Designing a minibinder against a CopG family regulator

A lysine stands beside an exposed leucine on one helix of this target, a CopG family transcriptional regulator from Boseongicola, setting a positive charge next to a hydrophobic patch. The structures and binding effects described here were a prediction model's estimates, and none was measured.

Target sequence: MGKMDSVVHFRPVEMIFVDAEHLLGLAKDRGVSRAEFIAFAALEEIVERLTSVEAAWRAGEFRRLAKVARSLVGMSEQMGLQTVAIVAGMVASVAETNDHAALAALVARLVRVGEGSLDAFGDLAHLRS

Starting binder: SLDFLFIIIEIAYDEGILDPEEFAKLAEILKEAANTDNPREFKEAIDEFLDLLESIIEKRRRR

In silico complex, binder last:
């Protein structure tokens, strides 16, 4: 978070890291058209998984929450979304424990980081017509 | 499909990997690819783009 504003209270802004090198590697390995398809399909799955994480948390379905969070790790790594993958891993590791305060904080963080990471892909949705 | 490649260099620019001159050069290669109807020229432009971007990223890592 930038701290140039001395009078305004800000909520922490997660540092979103989208790995351009990972996306380049995918394009070189699979070709541009295939890489684009893989990336877009993964983004759709990430959106679905983030929605499911929130739903499972609100419903108290902690086993389902752990499973969805683990699946999000793999998809995020595929896209080079390192921060999402790390936070999703933390959610998965605490989802079935008694530390519900930590879980609540991590779920909130995962949603913020996930939404921020999707913003980094900005206009991908409009590319589909 | 060149839109995906534009997104990659936009991300690299926002991350500080590319300066404005490097971004402009990569974008120009993509424009050349978009304007050719010759499949060989298209592939050569895409290969040039990918290789140039890779070299810039590798140079950045050495710092």
């Amino acid at each position: 978070m930038g701290k140039m504003d001395s009078v305004v209270h800000f909520r922490p802004v997660e540092m979103i890291f989208v790995d351009a090198e990972h996306l380049l590697g995918l394009a070189k390995d699979r070709g541009v058209s295939r890489a684009e398809f893989i990336a877009f399909a993964a983004l759709e799955e990430i959106v679905e998984r983030l929605t499911s994480v929130e739903a499972a948390w609100r419903a108290g379905e902690f086993r389902r929450l752990a499973k969805v969070a683990r699946s999000l790790v793999g998809m995020s790594e595929q896209m080079g979304l390192q921060t999402v993958a790390i936070v999703a891993g933390m959610v998965a590791s605490v989802a079935e424990t008694n530390d519900h305060a930590a879980l609540a904080a991590l779920v909130a963080r995962l949603v913020r980081v996930g939404e921020g990471s999707l913003d980094a892909f900005g206009d991908l949705a409009h590319l589909r017509s | 499909s060149l839109d995906f490649l534009f997104i990659i260099i936009e991300i690299a620019y926002d991350e500080g990997i590319l300066d404005p001159e490097e971004f402009a050069k990569l974008a120009e290669i993509l424009k050349e690819a978009a304007n050719t109807d010759n499949p060989r020229e298209f592939k050569e432009a895409i290969d040039e783009f990918l290789d140039l971007l890779e070299s810039i990223i590798e140079k950045r890592r050495r710092r």

In the starting model, the 63-residue binder laid the hydrophobic face of helix 1 against target Val18, Leu23, Val32, Ala35 and Leu124. Helix 3 covered target Leu24 and formed salt bridges to Lys28 and Glu21. Each design was compared with the parent sequence, the best one up to that point.

Adding S1R/F4Y/E15W was predicted to make binding far weaker. Binder Phe4 had rested on target Ala35, Glu36 and Ala39, while Ser1 and Glu15 only grazed the surface. Burying a tyrosine hydroxyl could be costly, but the variant had no reliable pose in which to check this.

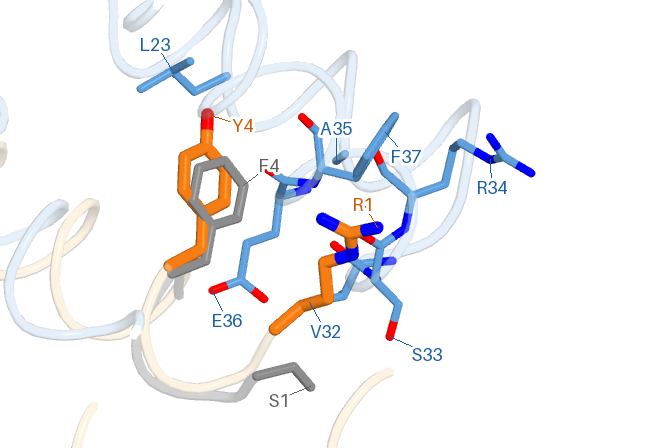
F4Y and S1R overlaid on the parent pose near target Leu23, Val32, Ala35 and Glu36, with old side chains gray, new ones orange and target residues blue. Only one of the repeated predictions is pictured each time, with dashes for its possible hydrogen bonds; the text follows the consensus of the predictions, so the two can differ.

For the I11M variant, the computed affinity declined. Binder Ile11 had packed against target Val18, and methionine left the placement uncertain. Both are hydrophobic, so isoleucine's firmer, branched shape probably mattered.

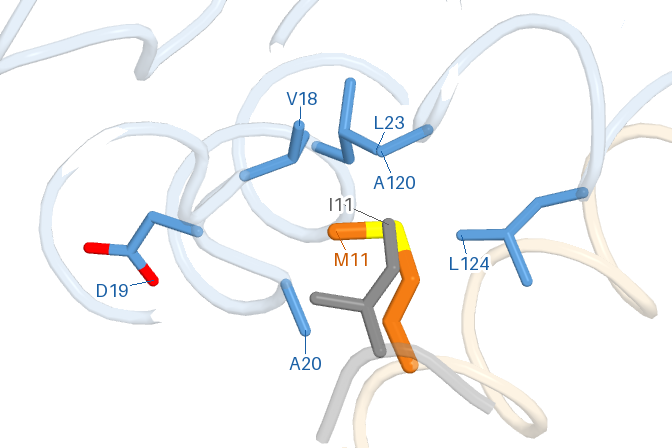
I11M near target Val18, Leu23, Ala120 and Leu124.

Given D3A/E15Q/E54T, the model expected improved binding, and this became the parent sequence. Binder Gln15 hydrogen-bonded to the backbone of target Ile16 and Val18 and packed on Phe17. An amide can donate hydrogen bonds that a carboxylate cannot, which plausibly suited this loop. Binder Thr54 replaced a salt bridge to target Lys28 with a hydrogen bond, Asp51 lost its own bridge, and Ala3 let go of target Leu127. No one substitution could be credited.

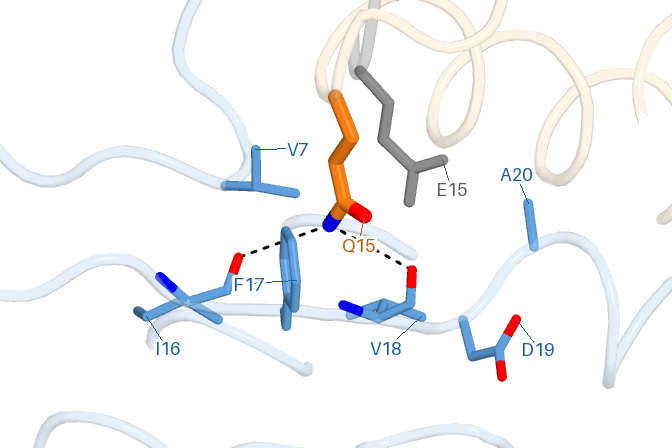
E15Q beside target Ile16, Phe17 and Val18.

Applied to the new parent, Q15M/I57Y/R61I strongly disfavored binding in the prediction. It removed the binder's glutamine from the loop and changed both residues that held target Glu21, including the salt-bridging Arg61. No dependable complex emerged, perhaps because two polar anchors went at once.

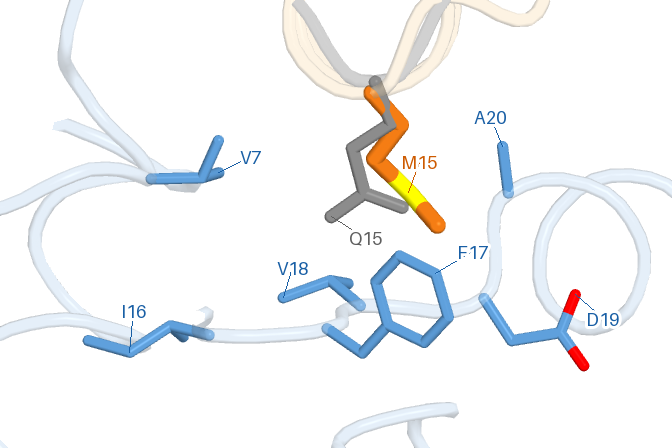
Q15M overlaid on the parent pose near target Ile16, Phe17 and Val18.

With I11V/A12F/Q15V installed, the binder was modelled as far inferior and could not be placed with certainty. Valine shortened binder Ile11, which had reached target Val18 and Phe121, and could not make Gln15's side-chain hydrogen bonds. Phenylalanine may also have crowded target Ala20.

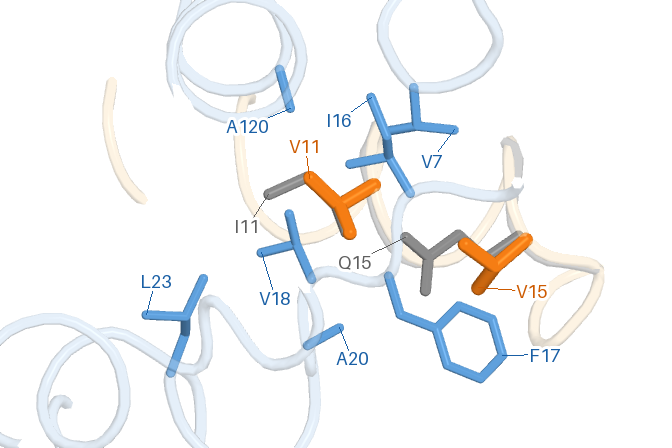
I11V and Q15V overlaid on the parent pose near target Phe17, Val18 and Ala120.

Adding S1Y/Y13P/R61K was expected to weaken binding greatly. Binder Ser1 had hydrogen-bonded to target Glu36, and Arg61 had paired with Glu21. Binder Tyr13 made no lasting contact, but proline there could have broken helix 1. The pose was too uncertain to distinguish these causes.

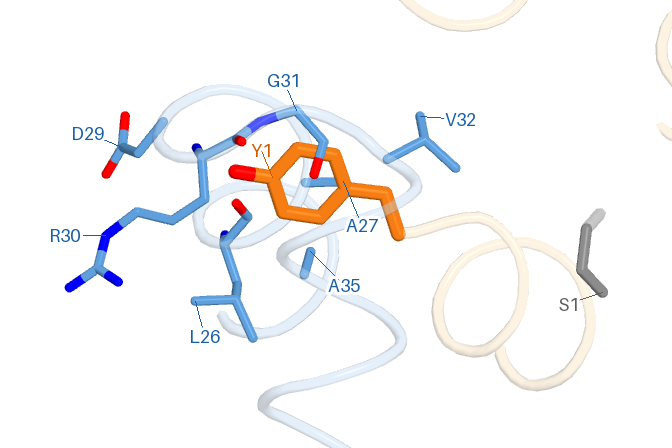
S1Y overlaid on the parent pose near target Arg30, Gly31 and Val32.

For L5K/I7D/I8T, predicted affinity fell steeply and no convincing pose remained. The three original side chains had covered target Val32, Phe40, Phe121 and Leu23. Charged and polar replacements would presumably shed water there with little in return.

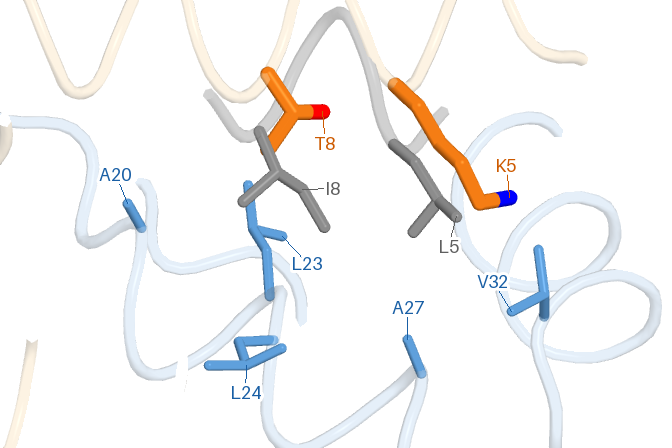
L5K and I8T overlaid on the parent pose near target Leu23, Leu24 and Val32.

Given A12G, the model expected diminished binding. Alanine and glycine both just brushed target Ala20, so the contacts offered no explanation. Glycine's flexibility may have loosened the binder helix.

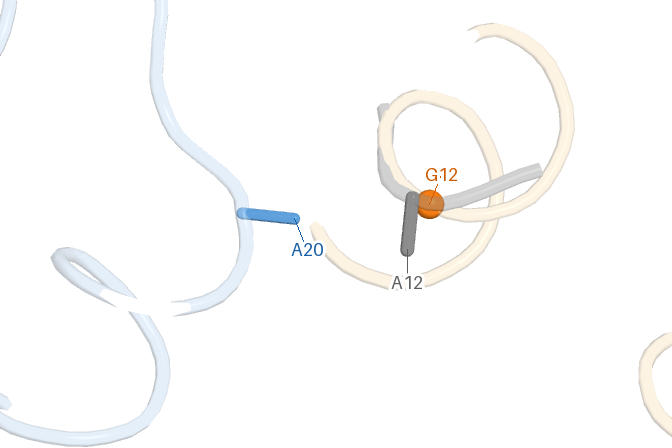
A12G opposite target Ala20.

Applied to the parent, E10T/L53I/R61M disfavored modelled binding. Binder Ile53 still packed on target Leu24, and position 10 stayed clear of the interface. Met61, however, only skimmed target Glu21, and the lost salt bridge was a plausible cause, though it was not isolated.

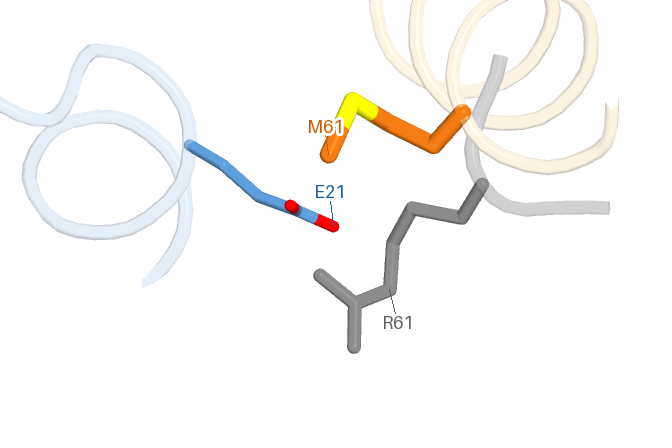
R61M beside target Glu21.

With L53A installed, the binder was predicted to be superior, and it became the parent sequence. Alanine still touched target Leu24, and binder Ile8 now reached that leucine too, although Thr54 lost its hydrogen bond to target Lys28. The smaller side chain seemingly let Leu24 settle between the two binder helices.

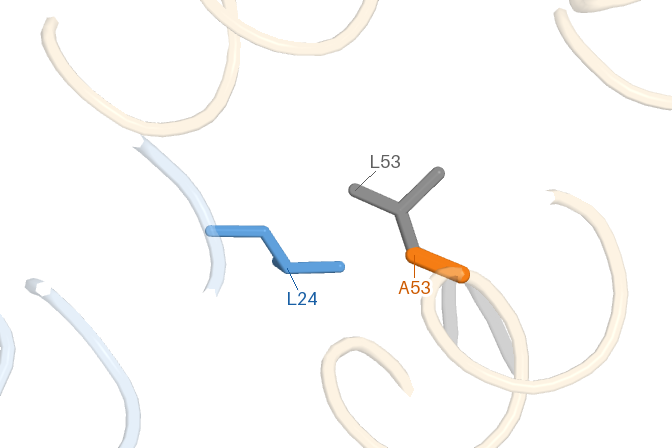
L53A against target Leu24.

Adding I11A/Q15I/L50E made the computed binding far weaker, with no trustworthy pose. Binder Ile11 had spanned target Val18, Ala120 and Phe121, Gln15 had held the loop, and Leu50 had lain along Lys28. Any attraction between the new glutamate and that lysine apparently could not offset the losses.

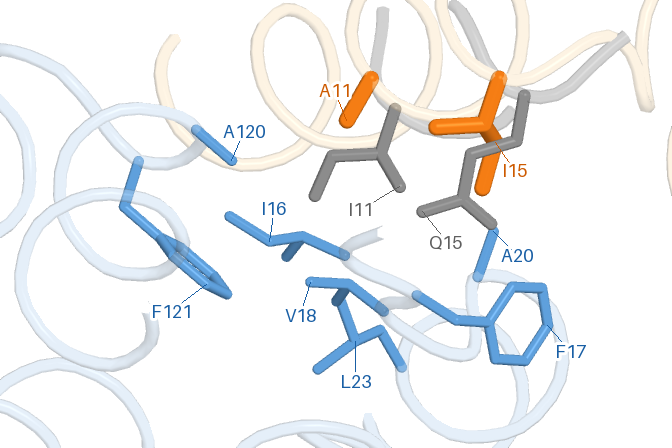
I11A and Q15I overlaid on the parent pose near target Phe17, Val18, Ala120 and Phe121.

For F4L/E10R/I57L, the predicted affinity improved, and all three were carried into the parent sequence. Binder Leu4 gave up target Leu23 and Ala39, kept Ala35 and Glu36, and gained a backbone hydrogen bond to Glu36. Binder Leu57 packed on target Glu21 as isoleucine had, Arg10 made no steady contact, and Thr54 regained target Lys28. Helix 1 may have seated better, though the contributions were not separated.

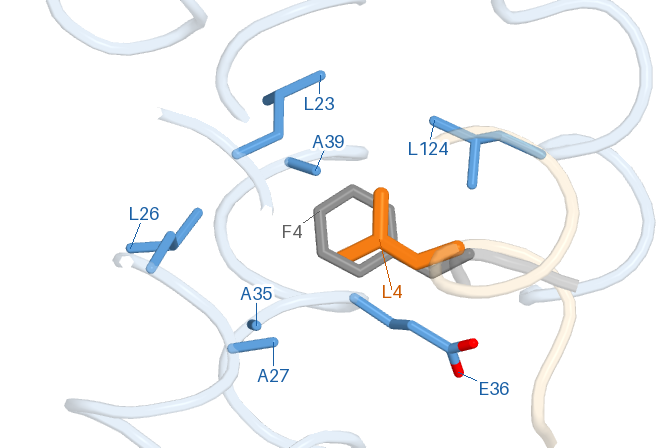
F4L near target Leu23, Ala35, Glu36 and Ala39.

Given D14S/L50F/K59E, the model expected essentially unaltered binding, and the parent was kept. Binder Phe50 spread over target Leu24, Ala27, Lys28 and Val32, where leucine had touched only Lys28. Meanwhile binder Ile11 lost target Phe121 and Thr54 lost its hydrogen bond, so gains and losses may have cancelled. Positions 14 and 59 stayed out of the interface.

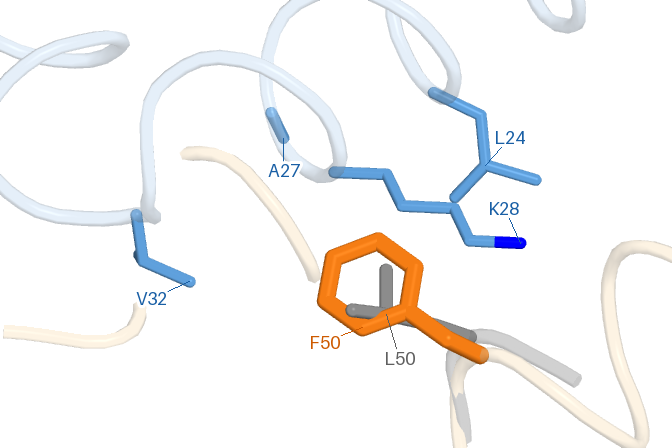
L50F among target Leu24, Ala27, Lys28 and Val32.

Applied to the parent, A53S disfavored predicted binding. Serine still met target Leu24, but binder Ile11 slipped off target Phe121. A hydroxyl probably suited the leucine less well than a plain methyl, suggesting that position 53 needed to be nonpolar as well as small.

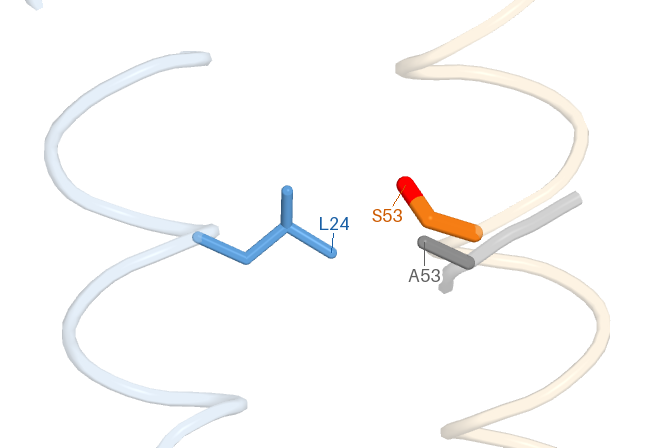
A53S against target Leu24.

With I7M/A12M/L50I installed, the binder was computed to be inferior. Binder Met7 kept target Phe121 but exchanged Asp123 and Leu124 for Phe40, while Ile50 stayed on Lys28. Binder Met12 packed on target Ala20 as Ile8 lost it, and Ile11 lost target Ala120. The longer side chains may have nudged helix 1 out of place.

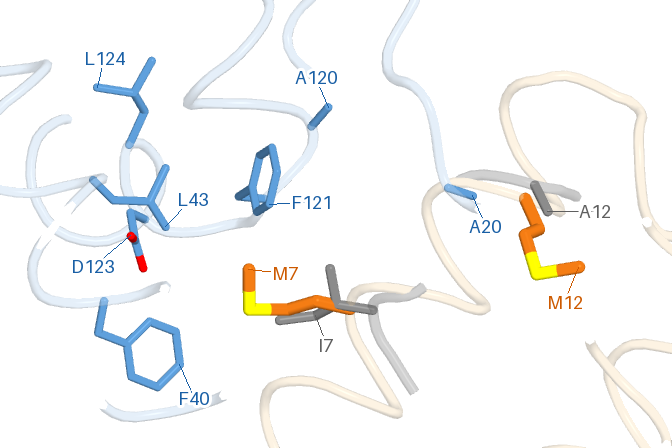
I7M and A12M near target Ala20, Phe40, Phe121 and Leu124.

Adding L4F/A53M/T54S was predicted to weaken binding. Binder Phe4 touched more of the target, including Leu23, Leu26 and Ala27, but lacked the backbone hydrogen bond to Glu36. Binder Met53 stayed on target Leu24, and Ser54 still bonded to Lys28. Restoring bulk at positions 4 and 53 may have outweighed the extra contact.

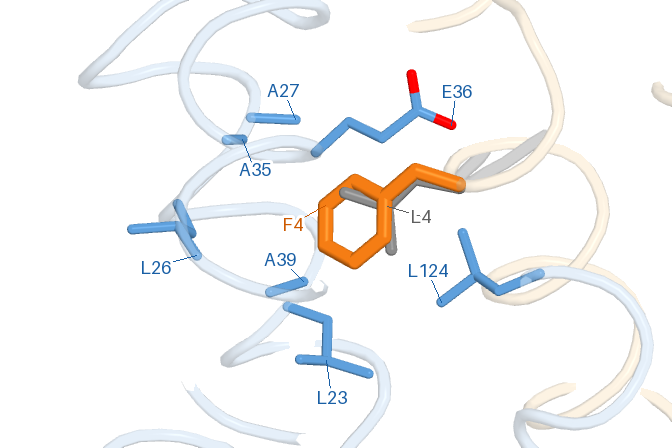
L4F near target Leu23, Leu26, Ala27, Ala35 and Glu36.

For I7V/I46V/T54E, the modelled affinity held about steady, so the parent stood. Binder Val7 kept target Phe121 and Leu124 but lost Asp123, and position 46 still only grazed target Val32. Binder Glu54 and Asp51 both formed salt bridges to target Lys28, which brought no net gain in this combination.

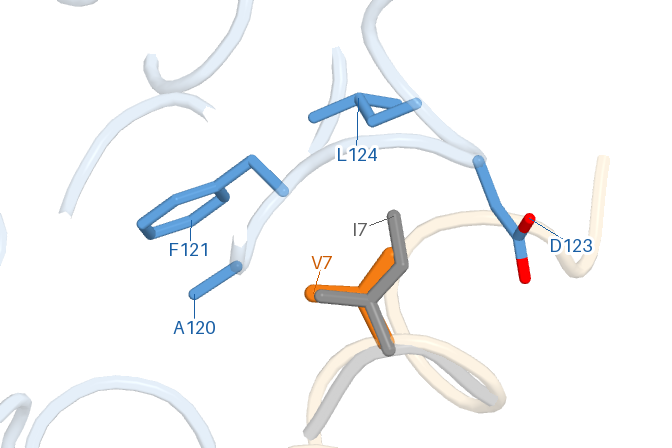
I7V near target Ala120, Phe121, Asp123 and Leu124.

The best design overall therefore carried D3A/F4L/E10R/E15Q/L53A/E54T/I57L. It was predicted to bind far better than the starting binder, with a confidently modelled interface.

Final binder: SLALLFIIIRIAYDQGILDPEEFAKLAEILKEAANTDNPREFKEAIDEFLDLATSILEKRRRR

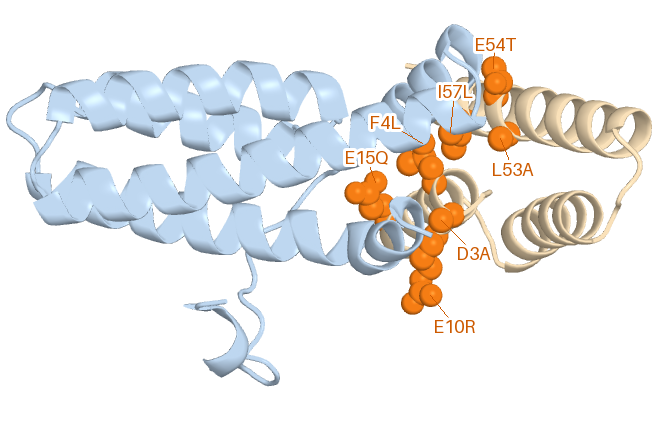
The final complex, with the target pale blue, the binder pale orange and side chains that differ from the start as orange spheres.

Taken together, the predictions favored a hydrophobic stripe on binder helix 1: leucines at 4 and 5 against target Ala35 and Val32, a branched side chain at 7 against Phe121 and Leu124, and isoleucines at 8 and 11 against Leu23, Leu24, Val18 and Phe121. Glutamine at binder position 15 suited the target's loop backbone, although it was never varied alone.

On helix 3, they favored alanine at 53 over target Leu24, and the best design paired binder Leu57 and Arg61 with target Glu21. The region around target Lys28 seemed more forgiving, with leucine or phenylalanine at binder position 50 and threonine or glutamate at 54 appearing in comparable designs.

The single substitutions argued against methionine at 11, glycine at 12, and leucine or serine at 53. Less directly, the predictions discouraged polar residues in the hydrophobic stripe, proline within helix 1, loss of binder Gln15 or Arg61, and added bulk merely to touch more of the target.